The binder covers a mostly helical surface of bacterioferritin, a bacterial iron-storage protein. The middle of this surface is hydrophobic, with basic side chains at one end, and acidic side chains and a loop toward the other.

Target sequence: MHEKSIELLNRSVAEELTAVHQYMYFHFHCDDQGLDLLAGLFKRTAIEEMLHIEKLADRILFLKGDVFMEAKEKVVAIQDVTQMLEWADTSERSAIQMYNQFAIECAANADSATKKLFEDLVLDEERHFSQFDDENENVKRFGASYLAQQAMERSKASAGTTVSSQ

Starting sequence of the 86-residue minibinder: MSERRRRRREKREELLEEARETGDPEVIREFIEFVVEEYRDRDPDDVELAVFMAFFEVVSGFPEPGQGEKMRRALRVLRSLRARYR

Predicted starting complex, target first:
């Protein structure tokens, strides 16, 4: 039942698991550096990638496929914020390109439901890309002030002052 | 490391191993609830994260034979727990 779609969906699970692991790694290291807003962004994005895996797995099982739960790549040990954001930009742009291509292939094989799933994922990845690209621009605009602002937000939270999560 | 943390880590490993081997939805549920207990007073994102990470730990260890049925059971447990902790 749509064996090509099952292949593409499982490749997507592997890529999403890579993103989950990498964004959680970034989350832990941003949190350790006191960069609470970026830590929150990476954590929220990782959770959204986990939601993608749930949707992908459901579709695979509906098509009578088997779900393979292995990440495509190992975590890359990047602890510099600018490099983290560049990795994220590249990863999200690659995901947008991949999901667009997979939608085309599903259309060519008359699998409209899987095509629609991939199209919905494109929109989510475009939002992720926009969020990371905005932060990349903020780092360029504000430099050291950007990082100092992140550190001051933690100090406010420790003193009982709360800043809304972004 | 305190004796309490060591005992908790040992129980965690036992539950995870049983959940992976059996695919029993009650064991999977027990494992995820065990992990999530540490986060019950944390913000909702931390709770949601704990649910998902515990779920992924289980399903990443399923043996290939019978993986589809175990995965269906695990996904039903995941949905149930996500609704509970939402």
């Amino acid at each position: 039942m749509h064996e090509k779609s099952i292949e593409l969906l499982n490749r997507s699970v592997a890529e999403e698991l890579t993103a989950v692991h990498q964004y959680m790694y970034f989350h832990f290291h941003c949190d350790d550096q006191g960069l609470d807003l970026l830590a929150g962004l990476f954590k929220r994005t990782a959770i959204e990638e986990m939601l993608h895996i749930e949707k992908l797995a459901d579709r695979i099982l509906f098509l009578k496929g088997d779900v393979f739960m292995e990440a495509k790549e190992k975590v890359v040990a990047i602890q510099d914020v600018t490099q983290m954001l560049e990795w994220a930009d590249t990863s999200e742009r690659s995901a947008i390109q991949m999901y667009n291509q997979f939608a085309i292939e599903c259309a060519a094989n008359a699998d409209s439901a899987t095509k629609k799933l991939f199209e919905d994922l494109v929109l989510d990845e475009e939002r992720h890309f926009s969020q990371f690209d905005d932060e990349n621009e903020n780092v360029k605009r504000f430099g050291a002030s950007y990082l100092a602002q992140q550190a001051m937000e933690r100090s406010k939270a420790s003193a009982g002052t709360t800043v809304s999560s972004q | 490391m305190s004796e309490r943390r060591r005992r908790r880590r040992e129980k965690r490993e036992e539950l995870l191993e049983e959940a992976r081997e059996t695919g029993d939805p009650e064991v999977i549920r027990e494992f995820i609830e065990f992990v999530v207990e540490e986060y019950r007073d944390r913000d909702p994102d931390d709770v949601e994260l704990a649910v998902f990470m515990a779920f992924f730990e289980v399903v990443s260890g399923f043996p290939e034979p019978g993986q589809g049925e175990k995965m269906r059971r695990a996904l039903r447990v995941l949905r149930s727990l996500r609704a509970r902790y939402r």

The binder's third helix and the loop before it meet the target's basic Lys43 and Arg44 and the hydrophobic patch around Met50. Its fourth helix lies along target Glu54, Asp58 and Leu61. Each step mutates the working design, meaning the best binder so far. All structures and all gains or losses in binding come from computation, and none has been checked by experiment.

## Step 1: Positions 48 and 79

What is the expected outcome of Glu48→Tyr/Arg79→Asn? Binding is predicted to weaken.

Tyr48 still rests against target Ile47 but lacks the glutamate's salt bridge to Arg44. Arg79 pairs with target Glu54 and Asp58, whereas the short, neutral asparagine only grazes Glu54. Both mutations remove charge pairing, so either could be responsible.

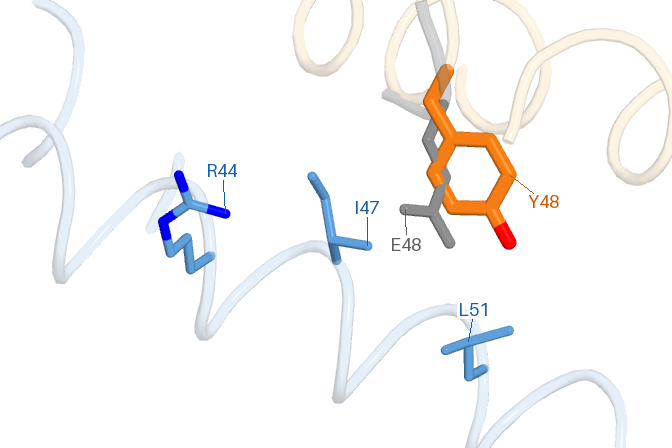
Glu48→Tyr near target Arg44, Ile47 and Leu51, with the old side chain gray, the new one orange and target residues blue. Each close-up shows one of several predicted models, with close polar atoms joined by dashes; only those that persist from model to model count as bonds in the text.

## Step 2: Positions 45 and 72

Does Asp45→Asn/Arg72→Asn give the target a stronger partner? No, the prediction is a much weaker one.

Position 45 stays against target Ile47, and position 72 against target Leu61. What disappears is the salt bridge from Asp45 to target Arg44, a plausible cause, although the two mutations cannot be separated here.

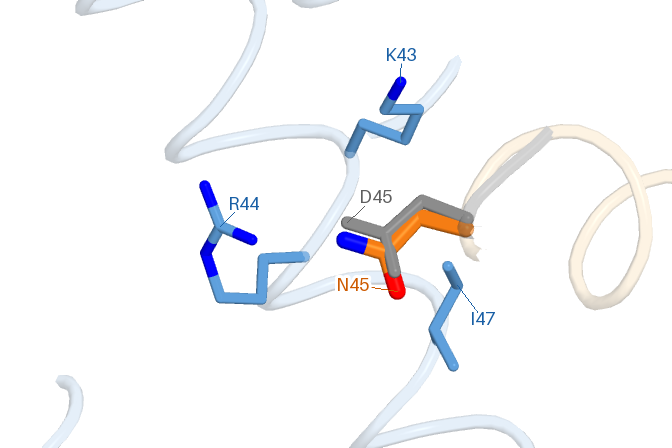
Asp45→Asn beside target Lys43, Arg44 and Ile47.

## Step 3: Position 68

Is Gly68→Gln a gain or a loss for binding? It is a predicted gain.

Glycine, in the fourth helix, hardly reaches the target. Glutamine lies against target Leu61, Lys64, Gly65 and Asp66, and hydrogen-bonds to Asp66 and the Lys64 backbone. Its length and amide tip seem well suited to this polar loop. Gln68 joins the working design.

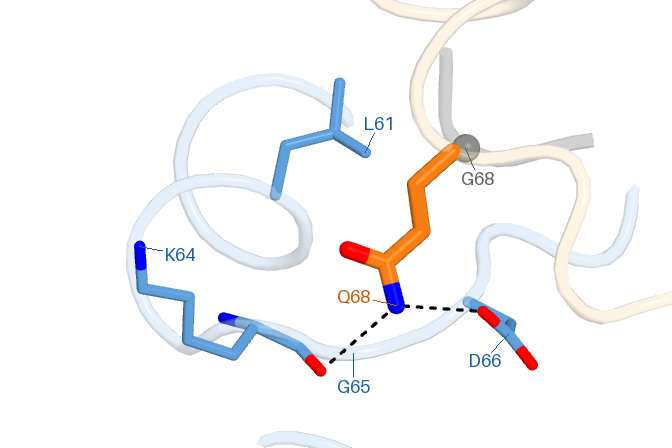
Gly68→Gln with target Leu61, Lys64, Gly65 and Asp66.

## Step 4: Positions 45 and 68

What should we expect from Asp45→Asn/Gln68→Asn? Modelled binding falls sharply.

The salt bridge from position 45 to target Arg44 becomes a hydrogen bond. The shorter Asn68 still bonds to target Asp66, but covers less of the loop and moves its backbone bond from Lys64 to Gly65. Both variants containing Asn45 fare very poorly, which casts suspicion on the lost charge without isolating it.

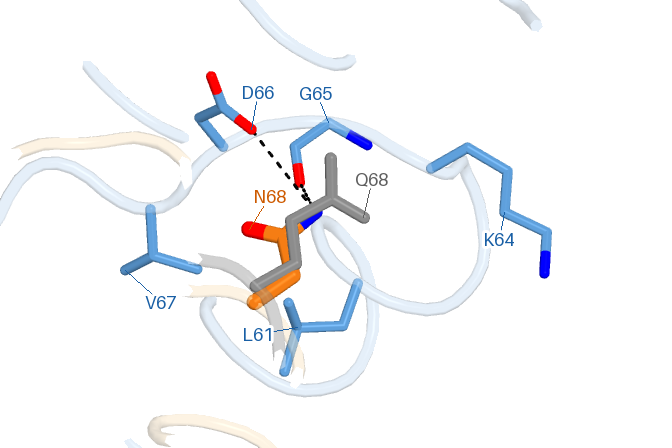
Gln68→Asn with target Leu61 and the loop from Lys64 to Val67.

## Step 5: Positions 78 and 79

Does Leu78→Met/Arg79→Lys make a stronger partner than the working design? Yes, it is predicted to.

Met78 sits against target Glu54, as leucine does. Lys79 keeps the salt bridge to target Asp58 and leans on Glu54 instead of pairing with it. These contacts do not explain the gain or show which mutation supplies it. Both are carried forward.

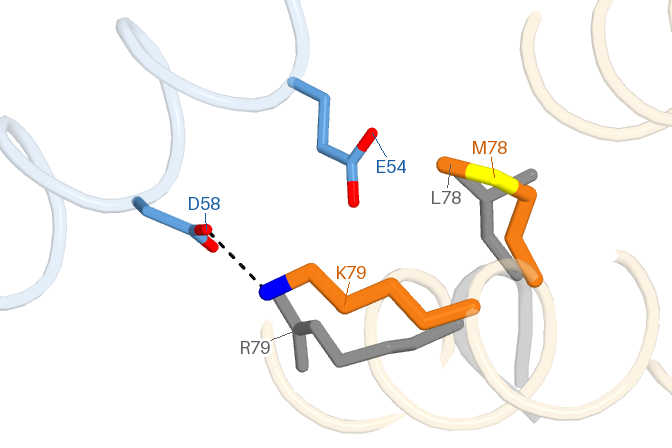
Leu78→Met/Arg79→Lys beside target Glu54 and Asp58.

## Step 6: Positions 37 and 52

Is Glu37→Arg/Phe52→His a gain or a loss? The computed result is a loss.

Position 37, in the second helix, has no lasting contact with the target in either form. His52 stays on target Met50 and Leu51 and adds a hydrogen bond to Glu54, but its more polar ring may suit that hydrophobic patch less well.

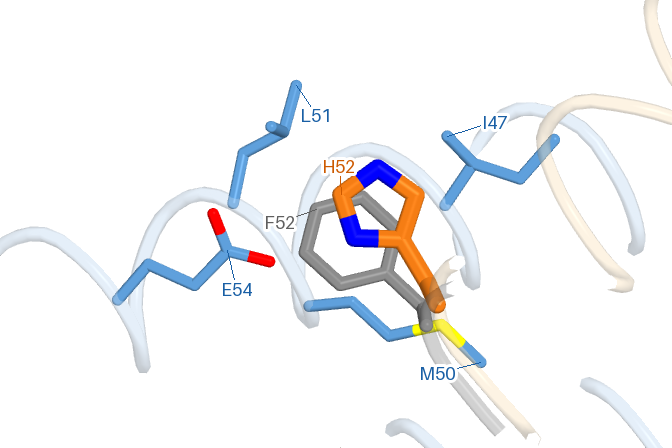
Phe52→His among target Ile47, Met50, Leu51 and Glu54.

## Step 7: Position 49

What is the likely effect of Leu49→Asp? Predicted binding is greatly diminished.

Leucine nestles among target Met24, Ile47 and Met50. Aspartate gains a salt bridge to target Arg44 but leaves both methionines, while binder Asp43 and Asp46 lose their bridges to target Lys43. A charge at this hydrophobic position probably costs packing and unsettles the neighbouring acids.

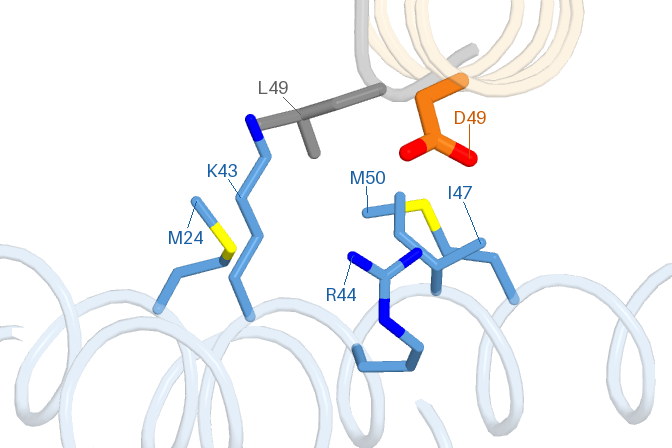
Leu49→Asp with target Met24, Lys43, Arg44, Ile47 and Met50.

## Step 8: Position 52

Does Phe52→His alone give the target a stronger partner? No, it is modelled as a weaker one.

Histidine again touches target Met50 and Leu51 and bonds to Glu54, while binder Met78 and Lys79 stop packing against that glutamate. This mutation is thus unfavorable without Arg37. The new hydrogen bond apparently does not make up for losing the larger, nonpolar ring.

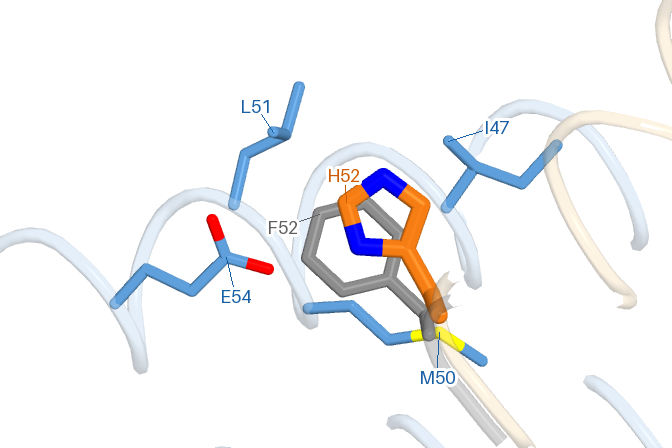
Phe52→His beside target Ile47, Met50, Leu51 and Glu54.

## Step 9: Positions 56 and 71

Does Phe56→Met/Met71→Leu help or hurt binding? It brings a large predicted loss.

Phe56 spans target Met50, Ile53 and Met69, and methionine trades these for Leu17. Leu71 keeps target Val67 but lets go of Leu61 and Met69. Both replacements are hydrophobic, so shape and reach probably matter at one or both sites.

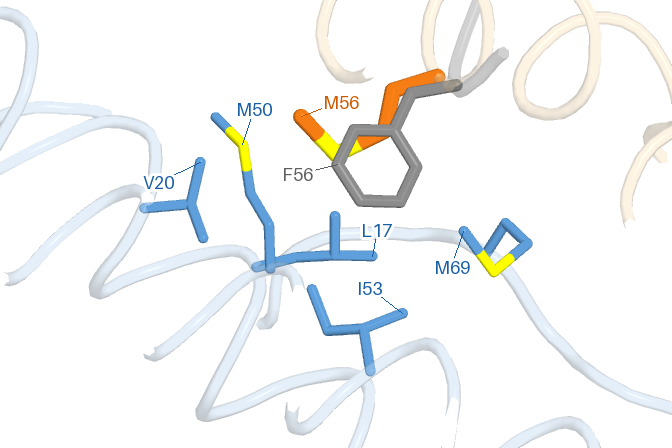
Phe56→Met with target Leu17, Val20, Met50, Ile53 and Met69.

## Step 10: Position 67

What outcome is expected from Gln67→Val? Binding is computed to decline.

Binder Gln67 hydrogen-bonds to the backbone of target Val67. The replacement has no polar tip and makes no stable contact, and binder Gln68 also loses its packing against target Gly65 and Asp66. A looser hold on the loop is the likely cause.

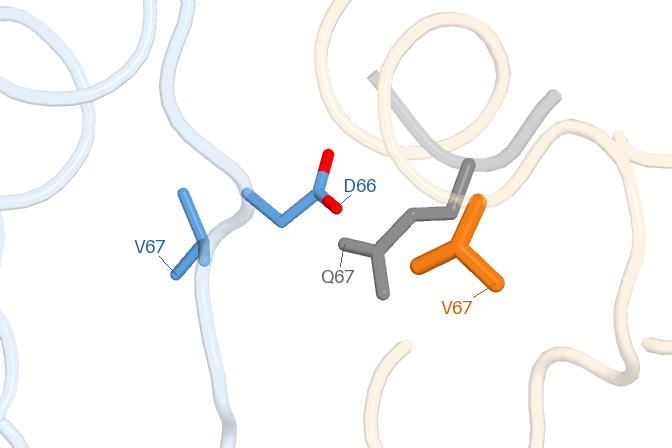
Binder Gln67→Val near target Asp66 and Val67.

## Step 11: Positions 52 and 55

Is the Phe52→His/Phe55→Trp variant a stronger partner? No, it is predicted to be far weaker.

His52 makes the same contacts as before. Phe55 has no steady hold on the target, while tryptophan reaches target Glu54. The loss exceeds that from His52 alone, suggesting that the bulkier ring adds a cost in this combination despite its new contact.

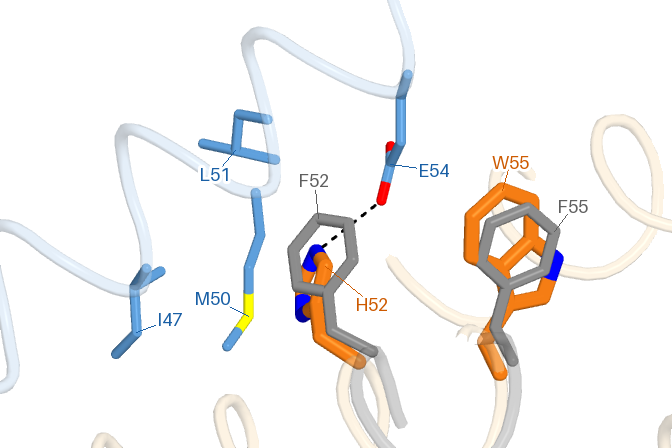
Phe52→His/Phe55→Trp with target Ile47, Met50, Leu51 and Glu54.

## Step 12: Positions 55 and 67

Would Phe55→Trp/Gln67→Met be a gain or a loss? The prediction is a heavy loss.

Here Trp55 settles on target Met69. Met67 merely brushes target Asp66 and Val67, without glutamine's backbone hydrogen bond. Earlier steps give reason to suspect both positions, and their shares remain unknown.

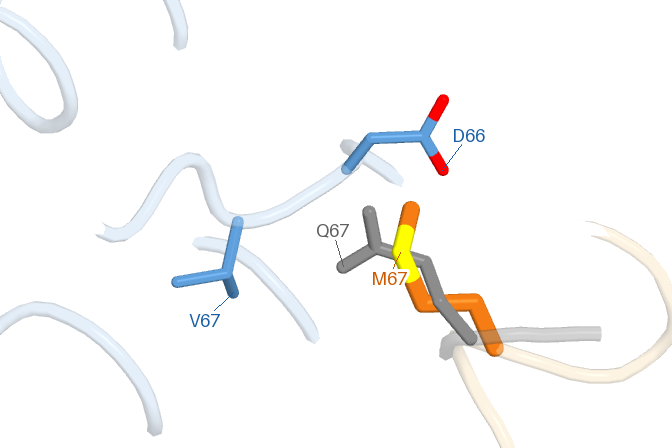
Binder Gln67→Met near target Asp66 and Val67.

## Step 13: Position 70

What is Lys70→Arg expected to do? Predicted binding is essentially unchanged.

Neither side chain stays in touch with the target, and both are positively charged, which probably accounts for the tie. The working design keeps Lys70.

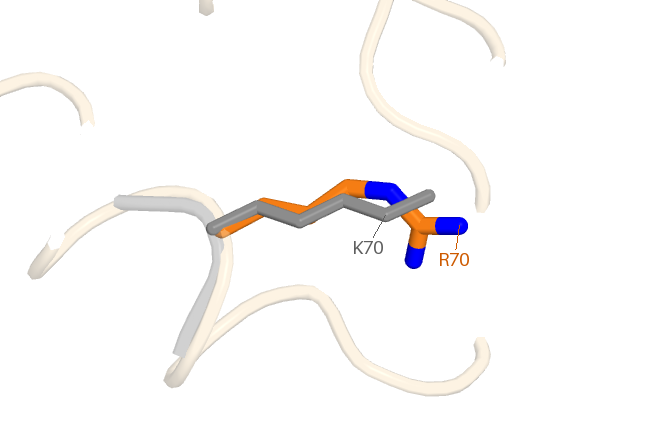
Lys70→Arg, with no target residue close enough to draw.

## Step 14: Positions 52 and 56

Does Phe52→His/Phe56→His offer the target a stronger partner? No, the modelled partner is much weaker.

His52 again bonds to target Glu54. His56 retains target Met69 and picks up Leu17, but leaves Met50 and Ile53, and binder Leu49 also slips off Met50. Since this fares worse than His52 alone, position 56 seems to prefer phenylalanine's hydrophobic ring too.

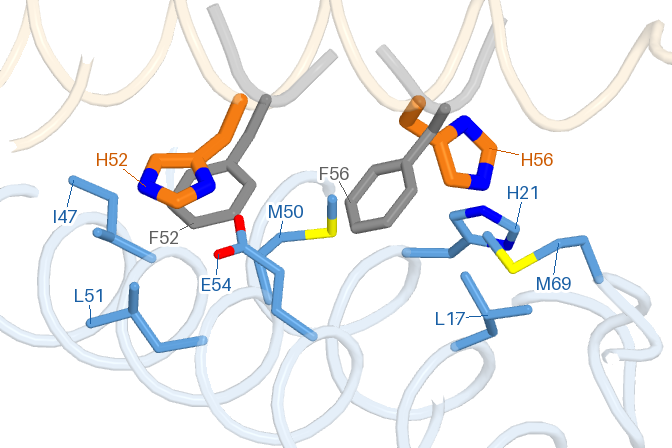
Phe52→His/Phe56→His with target residues including Leu17, Met50, Leu51, Glu54 and Met69.

## Step 15: Position 68

Is Gln68→Met a gain or a loss for binding? It is a computed loss.

Methionine lies against target Leu61, Lys64 and Gly65, but the hydrogen bonds to Asp66 and the Lys64 backbone vanish. Binder Gln67 also loses its bond to target Val67. Similar length without the amide appears to be insufficient.

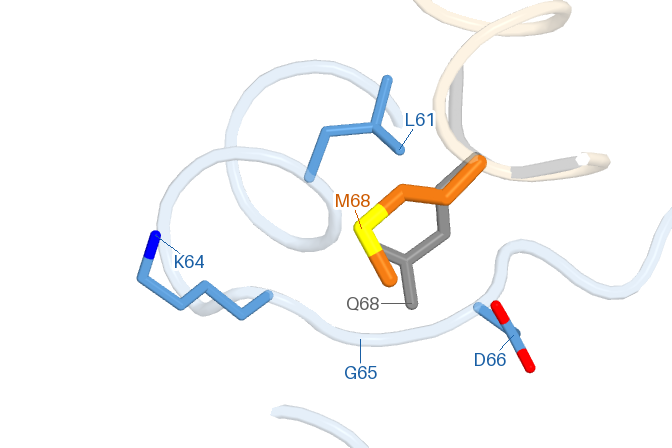
Gln68→Met with target Leu61, Lys64, Gly65 and Asp66.

## What this target wants

The best design carries Gly68→Gln/Leu78→Met/Arg79→Lys. It is predicted to bind far better than the starting design, and its interface is modelled with confidence.

Final sequence: MSERRRRRREKREELLEEARETGDPEVIREFIEFVVEEYRDRDPDDVELAVFMAFFEVVSGFPEPGQQEKMRRALRVMKSLRARYR

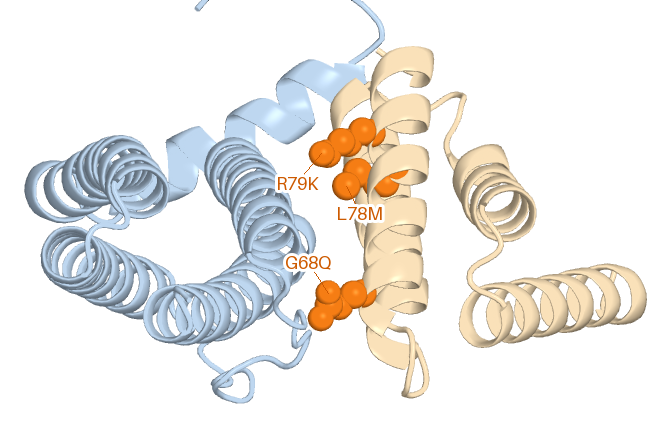
The final complex, with the target pale blue, the binder pale orange and side chains that differ from the start as orange spheres.

The predictions favor a closely fitted hydrophobic center, with binder Leu49, Phe52 and Phe56 around target Met50, and binder Met71 against target Leu61, Val67 and Met69. Complementary charges flank it. Binder Asp43, Asp45, Asp46 and Glu48 face target Lys43 and Arg44, while binder Lys79 and Arg82 pair with target Asp58 and Glu54, with binder Met78 packed alongside. The evidence for these charges comes only from contacts and paired mutations. At the target's loop, the predictions favor glutamines at binder positions 67 and 68, whose amides reach the backbone.

They disfavor an acid at binder position 49 and histidine at 52 or 56, even where a new polar contact forms, as well as nonpolar replacements for those glutamines. Neutralizing the flanking charges, reshaping positions 56 and 71 together, and placing tryptophan at 55 also look best avoided.